The target is the CheW protein from Clostridia.

Target sequence: MADYQYVVFKLGDGWYAGNIMNIREIVKPMAITPVPNNPPFIEGVIKLRGEVIPVLDLKKRFKLGTYDENSQHTRFIIAEVDYKPIAFIVDEVREVLRLEDKDIGPIPDVVAIGKEYITGTAENNGRLVILLDMAKILTVDEREVLAAIS

Starting binder: DTEELFYKVYRVLYYLKRSNNPKNKEIYNILKALLPRLEELDDDDDDDDDIERIIKLFYMAKLRYYIEKIEKQ

Co-folded model of the target and the binder:
Amino acid sequence: MADYQYVVFKLGDGWYAGNIMNIREIVKPMAITPVPNNPPFIEGVIKLRGEVIPVLDLKKRFKLGTYDENSQHTRFIIAEVDYKPIAFIVDEVREVLRLEDKDIGPIPDVVAIGKEYITGTAENNGRLVILLDMAKILTVDEREVLAAIS
Amino acid sequence: DTEELFYKVYRVLYYLKRSNNPKNKEIYNILKALLPRLEELDDDDDDDDDIERIIKLFYMAKLRYYIEKIEKQ
């Protein structure tokens, strides 16, 4: 039986998870530098060990508000998207969760329409966790815009 | 056990360094990038933060995944 491991994180009052195989690292927030003609879907860039990494506020993208710059719980999840790093701002990292296929539940139809990045649901400690394919959070067009910036 | 995991990672890195298999070279580079992240967190003994402990578990899970993948070859 296949099993999978996820990093569970919080955005507002909701709980989400990304597969650890799509995540390079998890770091404390760094100063974000806006770029000339900054695309509206990113906050700017950070520089990490010589790599310039675009930063996307997931809370803002999901229309749940914006991240709190002063929170000690805020983390950047550096994900691998098309062999390139993207940093996603999350409110808090909560858990590493191991799931088997049988533990992954269906996506309610009302939630799933038009959201290819939602891959399933799980229950953890009485809470619903929405499973995300972090590589699909950005649209093809958005990934092309980011490729033109570097 | 963290010390046992470090020992296994070092052994696997030694093995992978000599491999001509492109997939093994990719795994070598991944492990080389991950190991210092865990080492940095493990050395910070003023960290009683539950969040940092979760991040340590994340790195350990990734390291174990790749170690097991190599051991099954």

Every structure and outcome here comes from comparing computer predictions, and none has been measured.

Is predicted binding better after the binder mutations R18K, D43K and I54V?

Result: Not better; about the same, so the starting design stays. Positions 18 and 43, in the first and second helices, make no lasting target contact before or after. In the third helix, valine rests against the target's strand residues V93, R94 and E95 just as isoleucine did, suggesting that the smaller branched side chain is enough.

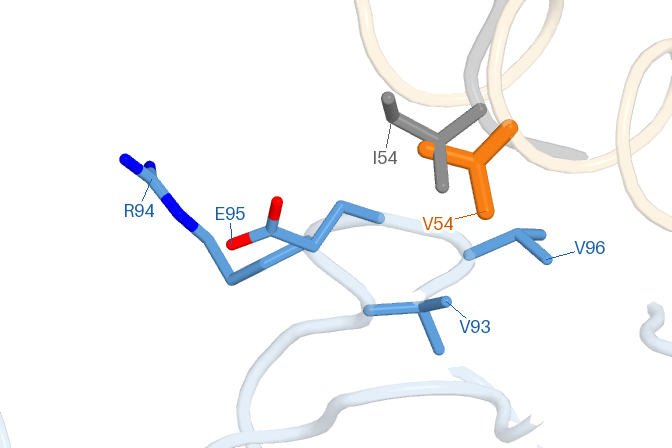
I54V beside target V93, R94, E95 and V96, with the old side chain gray, the new one orange and the target blue. Each close-up shows one of several predicted models, with close polar atoms joined by dashes; the description keeps to bonds found in a majority of the models.

How do I54L and I55L alter the way the binder recognises the target?

Result: Predicted recognition worsens sharply, and the mutant has no reliable placement. These third-helix isoleucines lay against the target's V93 to E95 and I26, respectively. Leucine is just as oily but branches farther from the backbone, so shape may matter at one or both positions.

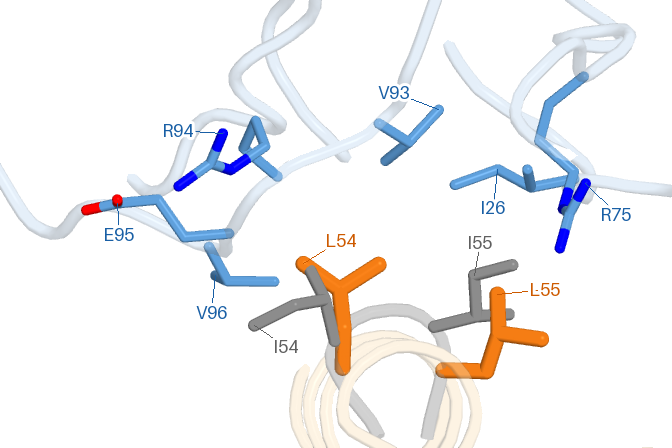
I54L and I55L near target I26, R75 and V93 to V96.

What does F58W do to the strength of the complex?

Result: It weakens the modelled complex greatly, leaving the binding arrangement uncertain. The binder's F58, in the third helix, nestles among target V7, I20, I23, E25 and I26. Tryptophan's larger ring system probably doesn't fit this mostly hydrophobic patch.

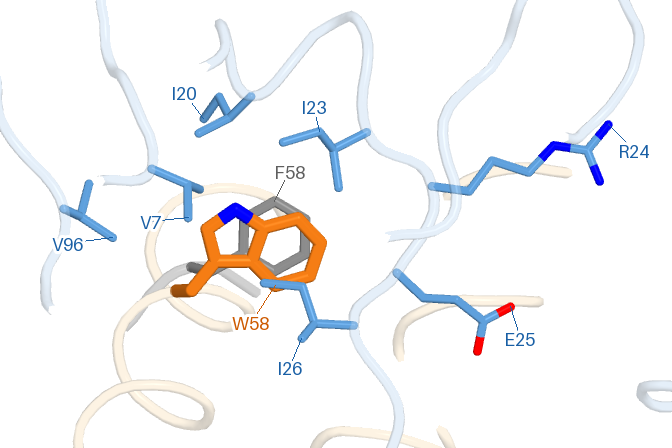
F58W with target V7, I20 and I23 to I26.

Does binding rise after L34E, A61L and Y65W?

Result: No, predicted binding falls steeply, with no convincing docked structure. The binder's L34, in the second helix, only grazed target R24. In the third helix, A61 brushed target Q5 and I20, while Y65 leaned on target M21. Extra bulk could crowd the interface, or the new charge could disturb the fold, but the mutations can't be separated.

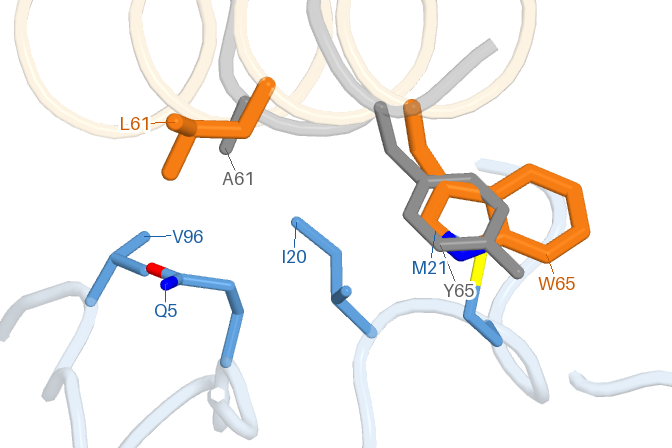
A61L and Y65W near target Q5, I20, M21 and V96.

How would you describe the impact of I54K and I55L on binding?

Result: Negative, according to the prediction, and the binder's position becomes uncertain. Lysine puts a flexible, charged chain where I54 covered target V93 to E95. Both mutants carrying I55L have lost ground, which hints that target I26 prefers an isoleucine neighbour, though I55L is never tested alone.

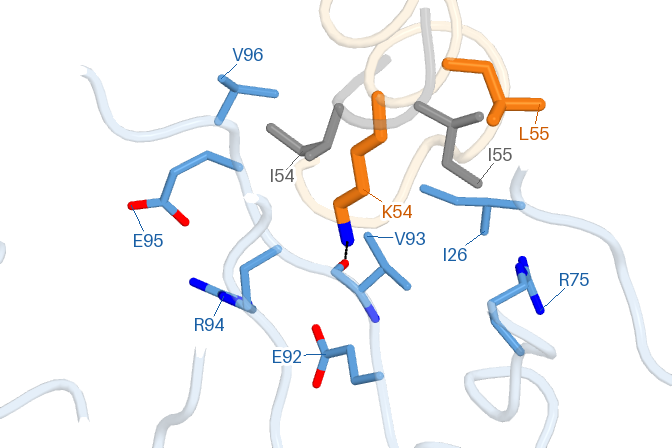
I54K and I55L near target I26, R75 and E92 to V96.

Is binding better after F58Y?

Result: No, it's predicted to be far worse, and no dependable complex emerges. Tyrosine adds only a hydroxyl to the ring that sat among target V7, I20, I23 and I26. Together with the tryptophan result, this suggests a snug site with little room for anything larger or more polar.

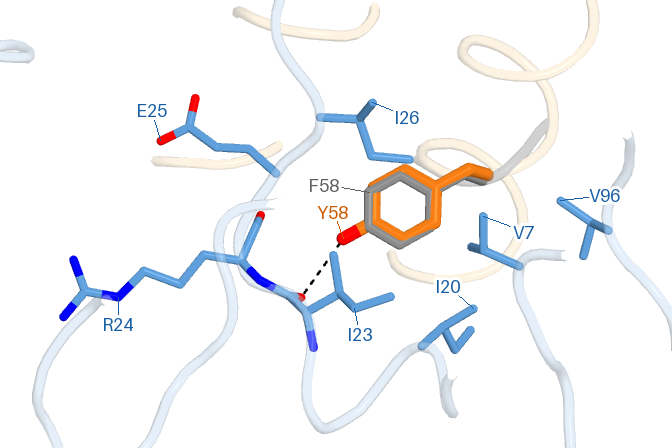
F58Y with target V7, I20 and I23 to I26.

How do I54E, F58L and Y66R change recognition of the target?

Result: Modelled recognition worsens severely, and the binder can't be placed with confidence. These third-helix mutations put an acid near target E95, remove the ring from the hydrophobic patch, and swap the tyrosine on target M21 for a charged residue. Any of them could be responsible.

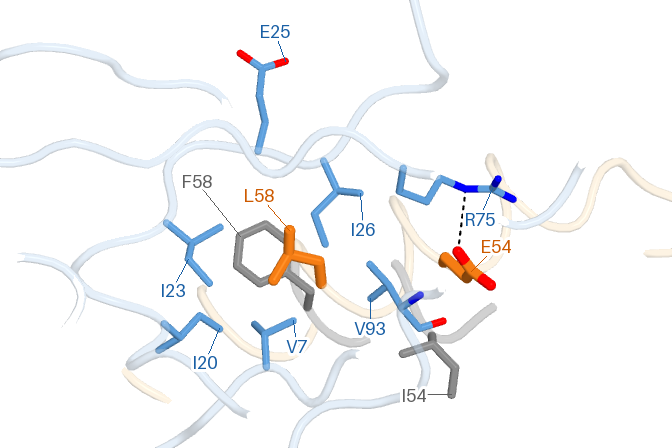
F58L and I54E near target V7, I20, I23, E25, I26, R75 and V93.

What does E52D do to the strength of the complex?

Result: It strengthens the predicted complex greatly, and this mutant becomes the best design so far. Position 52, in the third helix, has no steady target contact with either acid. Elsewhere, the binder's Y7 now meets target R49, and its Y10 meets target R24 and E25. The binder's R37 stops sitting near the like charge of target R49, while its I51 and Y59 lose packing on target H73 and E25.

The shorter acid may act indirectly, by changing how the helices sit. Much the same rearrangement brought no gain in the first mutant, however, so contacts don't fully explain the result.

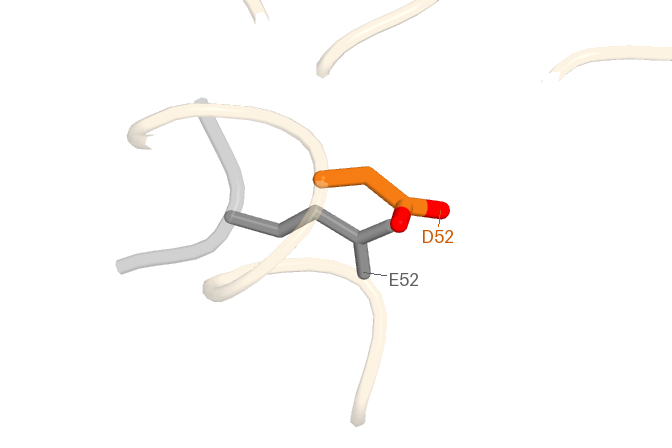
E52D, with no target residue close enough to draw.

Does binding rise when Y14R is added to this design?

Result: No, computed binding falls a long way. The binder's Y14, in the first helix, only skimmed target R24, and arginine finds no stable partner. The new contacts of the binder's Y7 and Y10 disappear, and its R37 returns to the vicinity of target R49. The effect seems to come through the binder's overall seating.

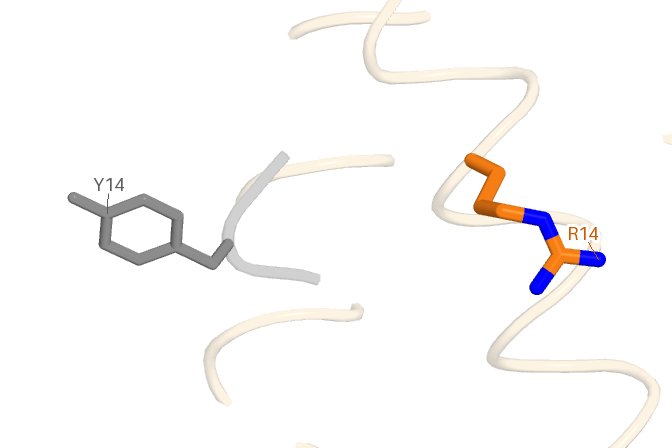
Y14R, with the old binder laid onto the new pose and no target residue close enough to draw.

How would you describe the impact of I51Q on binding?

Result: Negative in the prediction, so E52D alone remains the best design so far. The binder's I51, in the third helix, has no steady contact in that design. Glutamine hydrogen-bonds to the backbone of target H73 and V93 and also lies against R75 and E92.

Other contacts shift too. The binder's L57 and K62 gain contacts with target V96 and I20, but its F58 loses target R24, its A61 loses a backbone hydrogen bond to target Q5, and its E68 loses a salt bridge to target R98. The losses may outweigh the gains.

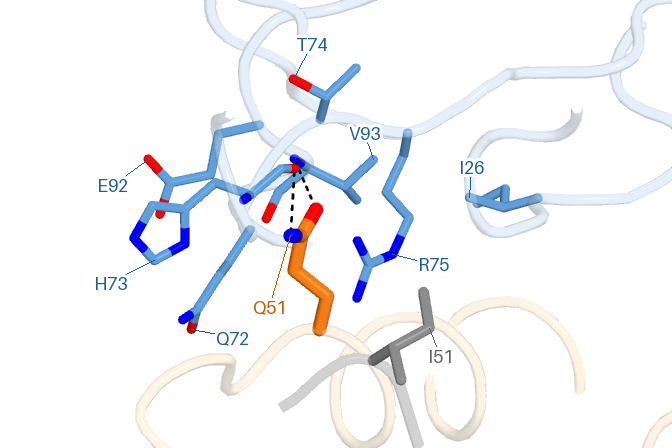
I51Q with target I26, Q72 to R75, E92 and V93.

Is binding better after Y10P?

Result: No, the prediction is much worse. The binder's Y10, in the first helix, rested on target R24, E25 and R49, and proline holds none of them. The binder's K17 and R18 also lose salt bridges to target E80, though its R37 gains one to target E25. Proline lacks the backbone NH that a helix relies on, so it may distort the fold as well.

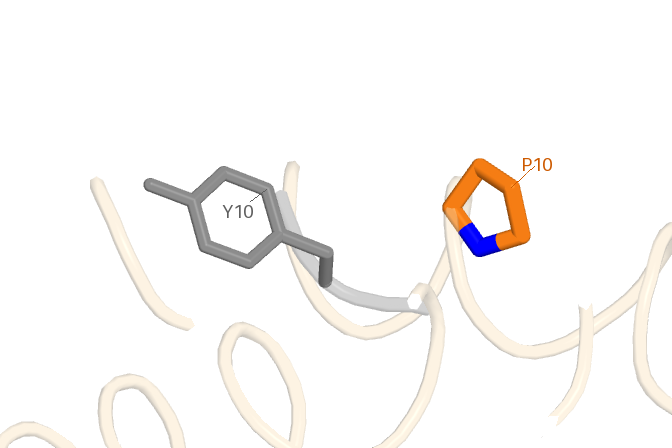
Y10P, with the old binder laid onto the new pose and no target residue close enough to draw.

How do Y14R and I51Q together alter recognition of the target?

Result: Predicted recognition improves, although each mutation hurt alone. Both join E52D in the best design so far. The binder's R14 still has no steady partner, while Q51 again hydrogen-bonds to the backbone of target H73 and V93.

The binder also shifts. Its Y7 and Y10 give up packing contacts, its L57 and Y59 settle on target V96 and E25, and its R37 sits near target R49 again. Perhaps R14 favors a seating that pays off only when Q51 anchors the third helix.

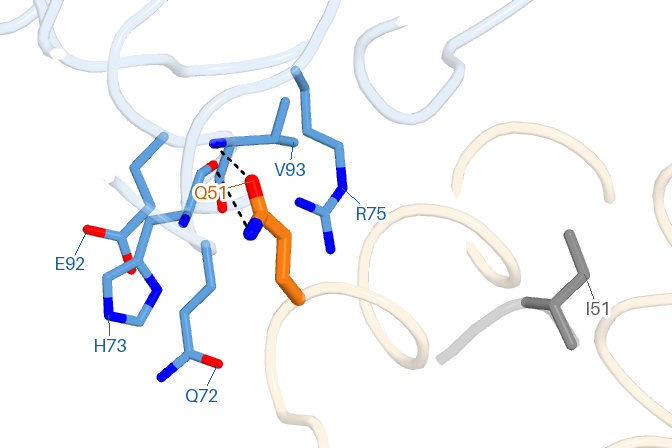
I51Q near target Q72, H73, R75, E92 and V93, with the old binder laid onto the new pose.

What does Q51N do to the strength of the complex?

Result: It weakens it markedly in the model. Asparagine keeps the amide but is one carbon shorter. It hydrogen-bonds to target H73 and touches R75, but no longer reaches V93 or E92. Glutamine's length seems necessary to bridge the target's loop and strand.

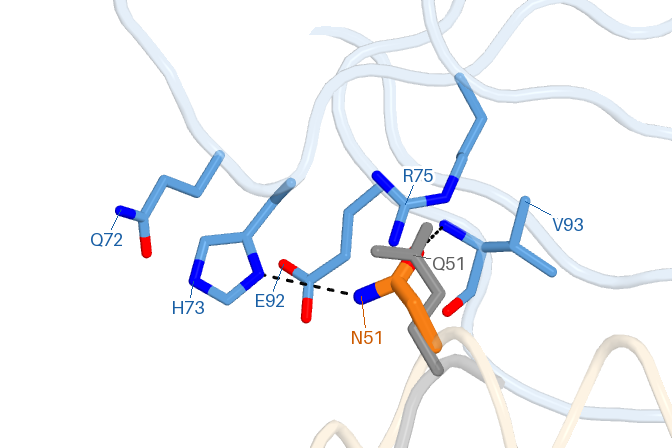
Q51N with target Q72, H73, R75, E92 and V93.

Does binding rise after N29K, D46I and L57K?

Result: Yes, predicted binding rises, and all three are carried into the best design so far. Position 29, in the second helix, and position 46, in a loop, have no steady target contact either way. In the third helix, K57 keeps leucine's packing on target V96 and adds a salt bridge to target E95. Lysine suits this spot, with a hydrocarbon stem for the valine and a positive tip for the acid. That is a plausible source of the gain, but no mutant isolates it.

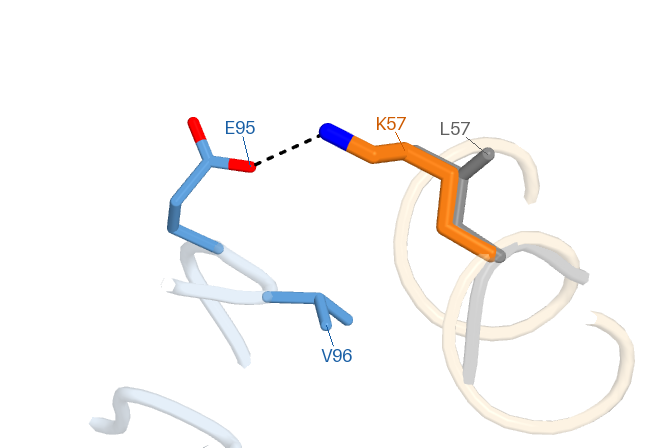
L57K with target E95 and V96.

How would you describe the impact of F58Q, K62A and Y66R on binding?

Result: Strongly negative in the prediction, with no trustworthy docking. Glutamine brings a polar group to the target's hydrophobic patch. Alanine can't make the hydrogen bonds that the binder's K62 gave to the backbone of target I20 and I23, and arginine replaces the ring on target M21. The blame can't be divided, though every mutant lacking F58 has fared badly.

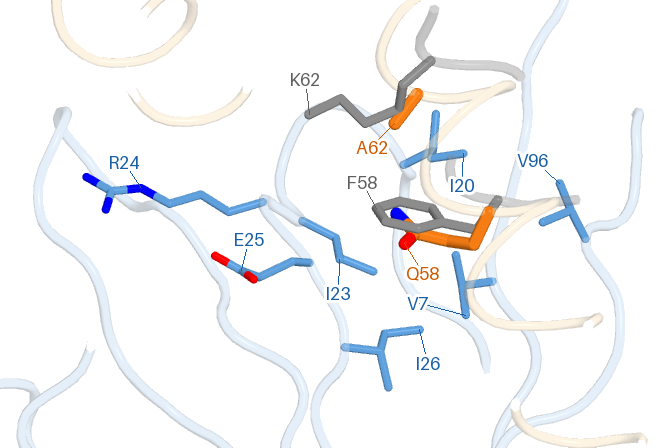
F58Q and K62A near target V7, I20 and I23 to I26.

Is binding better after N20K, D45N and I54V?

Result: Not better; the prediction is essentially unchanged, and these mutations are not kept. The binder's loop positions 20 and 45 have no steady target contact before or after. V54 keeps isoleucine's packing on target R94 and E95 and also touches V93, so valine again looks tolerated.

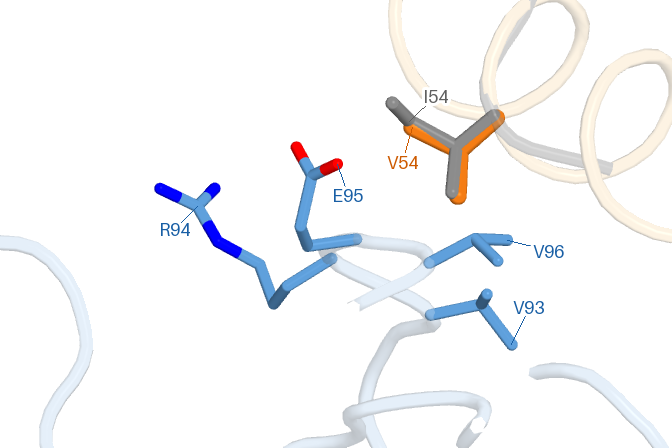
I54V with target V93, R94, E95 and V96.

The best design overall carries Y14R, N29K, D46I, I51Q, E52D and L57K. It is predicted to bind far better than the start, with a confidently modelled interface in which its D49 and D52 both form salt bridges to target R75.

Final binder: DTEELFYKVYRVLRYLKRSNNPKNKEIYKILKALLPRLEELDDDDIDDDDQDRIIKKFYMAKLRYYIEKIEKQ

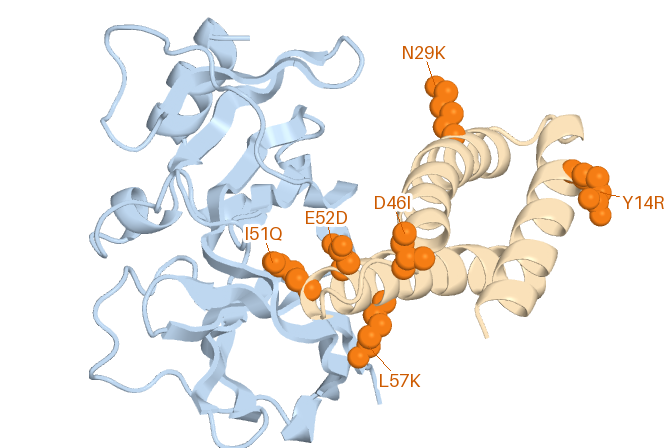
The whole final complex, with the target pale blue, the binder pale orange and the side chains that differ from the start as orange spheres.

For this target, the predictions favor an interface carried by the binder's third helix. Phenylalanine at 58 fills the patch around target V7, I20, I23 and I26, with isoleucine or valine at 54 and isoleucine at 55 nearby. Glutamine at 51 reaches the backbone of target H73 and V93, but helps only when paired with arginine at 14. Aspartate is preferred at 52, near target R75, and lysine at 57 complements target E95 and V96. The binder's Y59 and K62 hydrogen-bond to the target's backbone, and its Y65 and Y66 cover target M21, though none of these is tested alone.

The predictions argue against tryptophan or tyrosine at 58, asparagine at 51 and proline at 10. More tentatively, since these mutations come in groups, they also discourage smaller residues at 58, leucine at 55, charges at 54 or 66, and extra bulk at 61 and 65.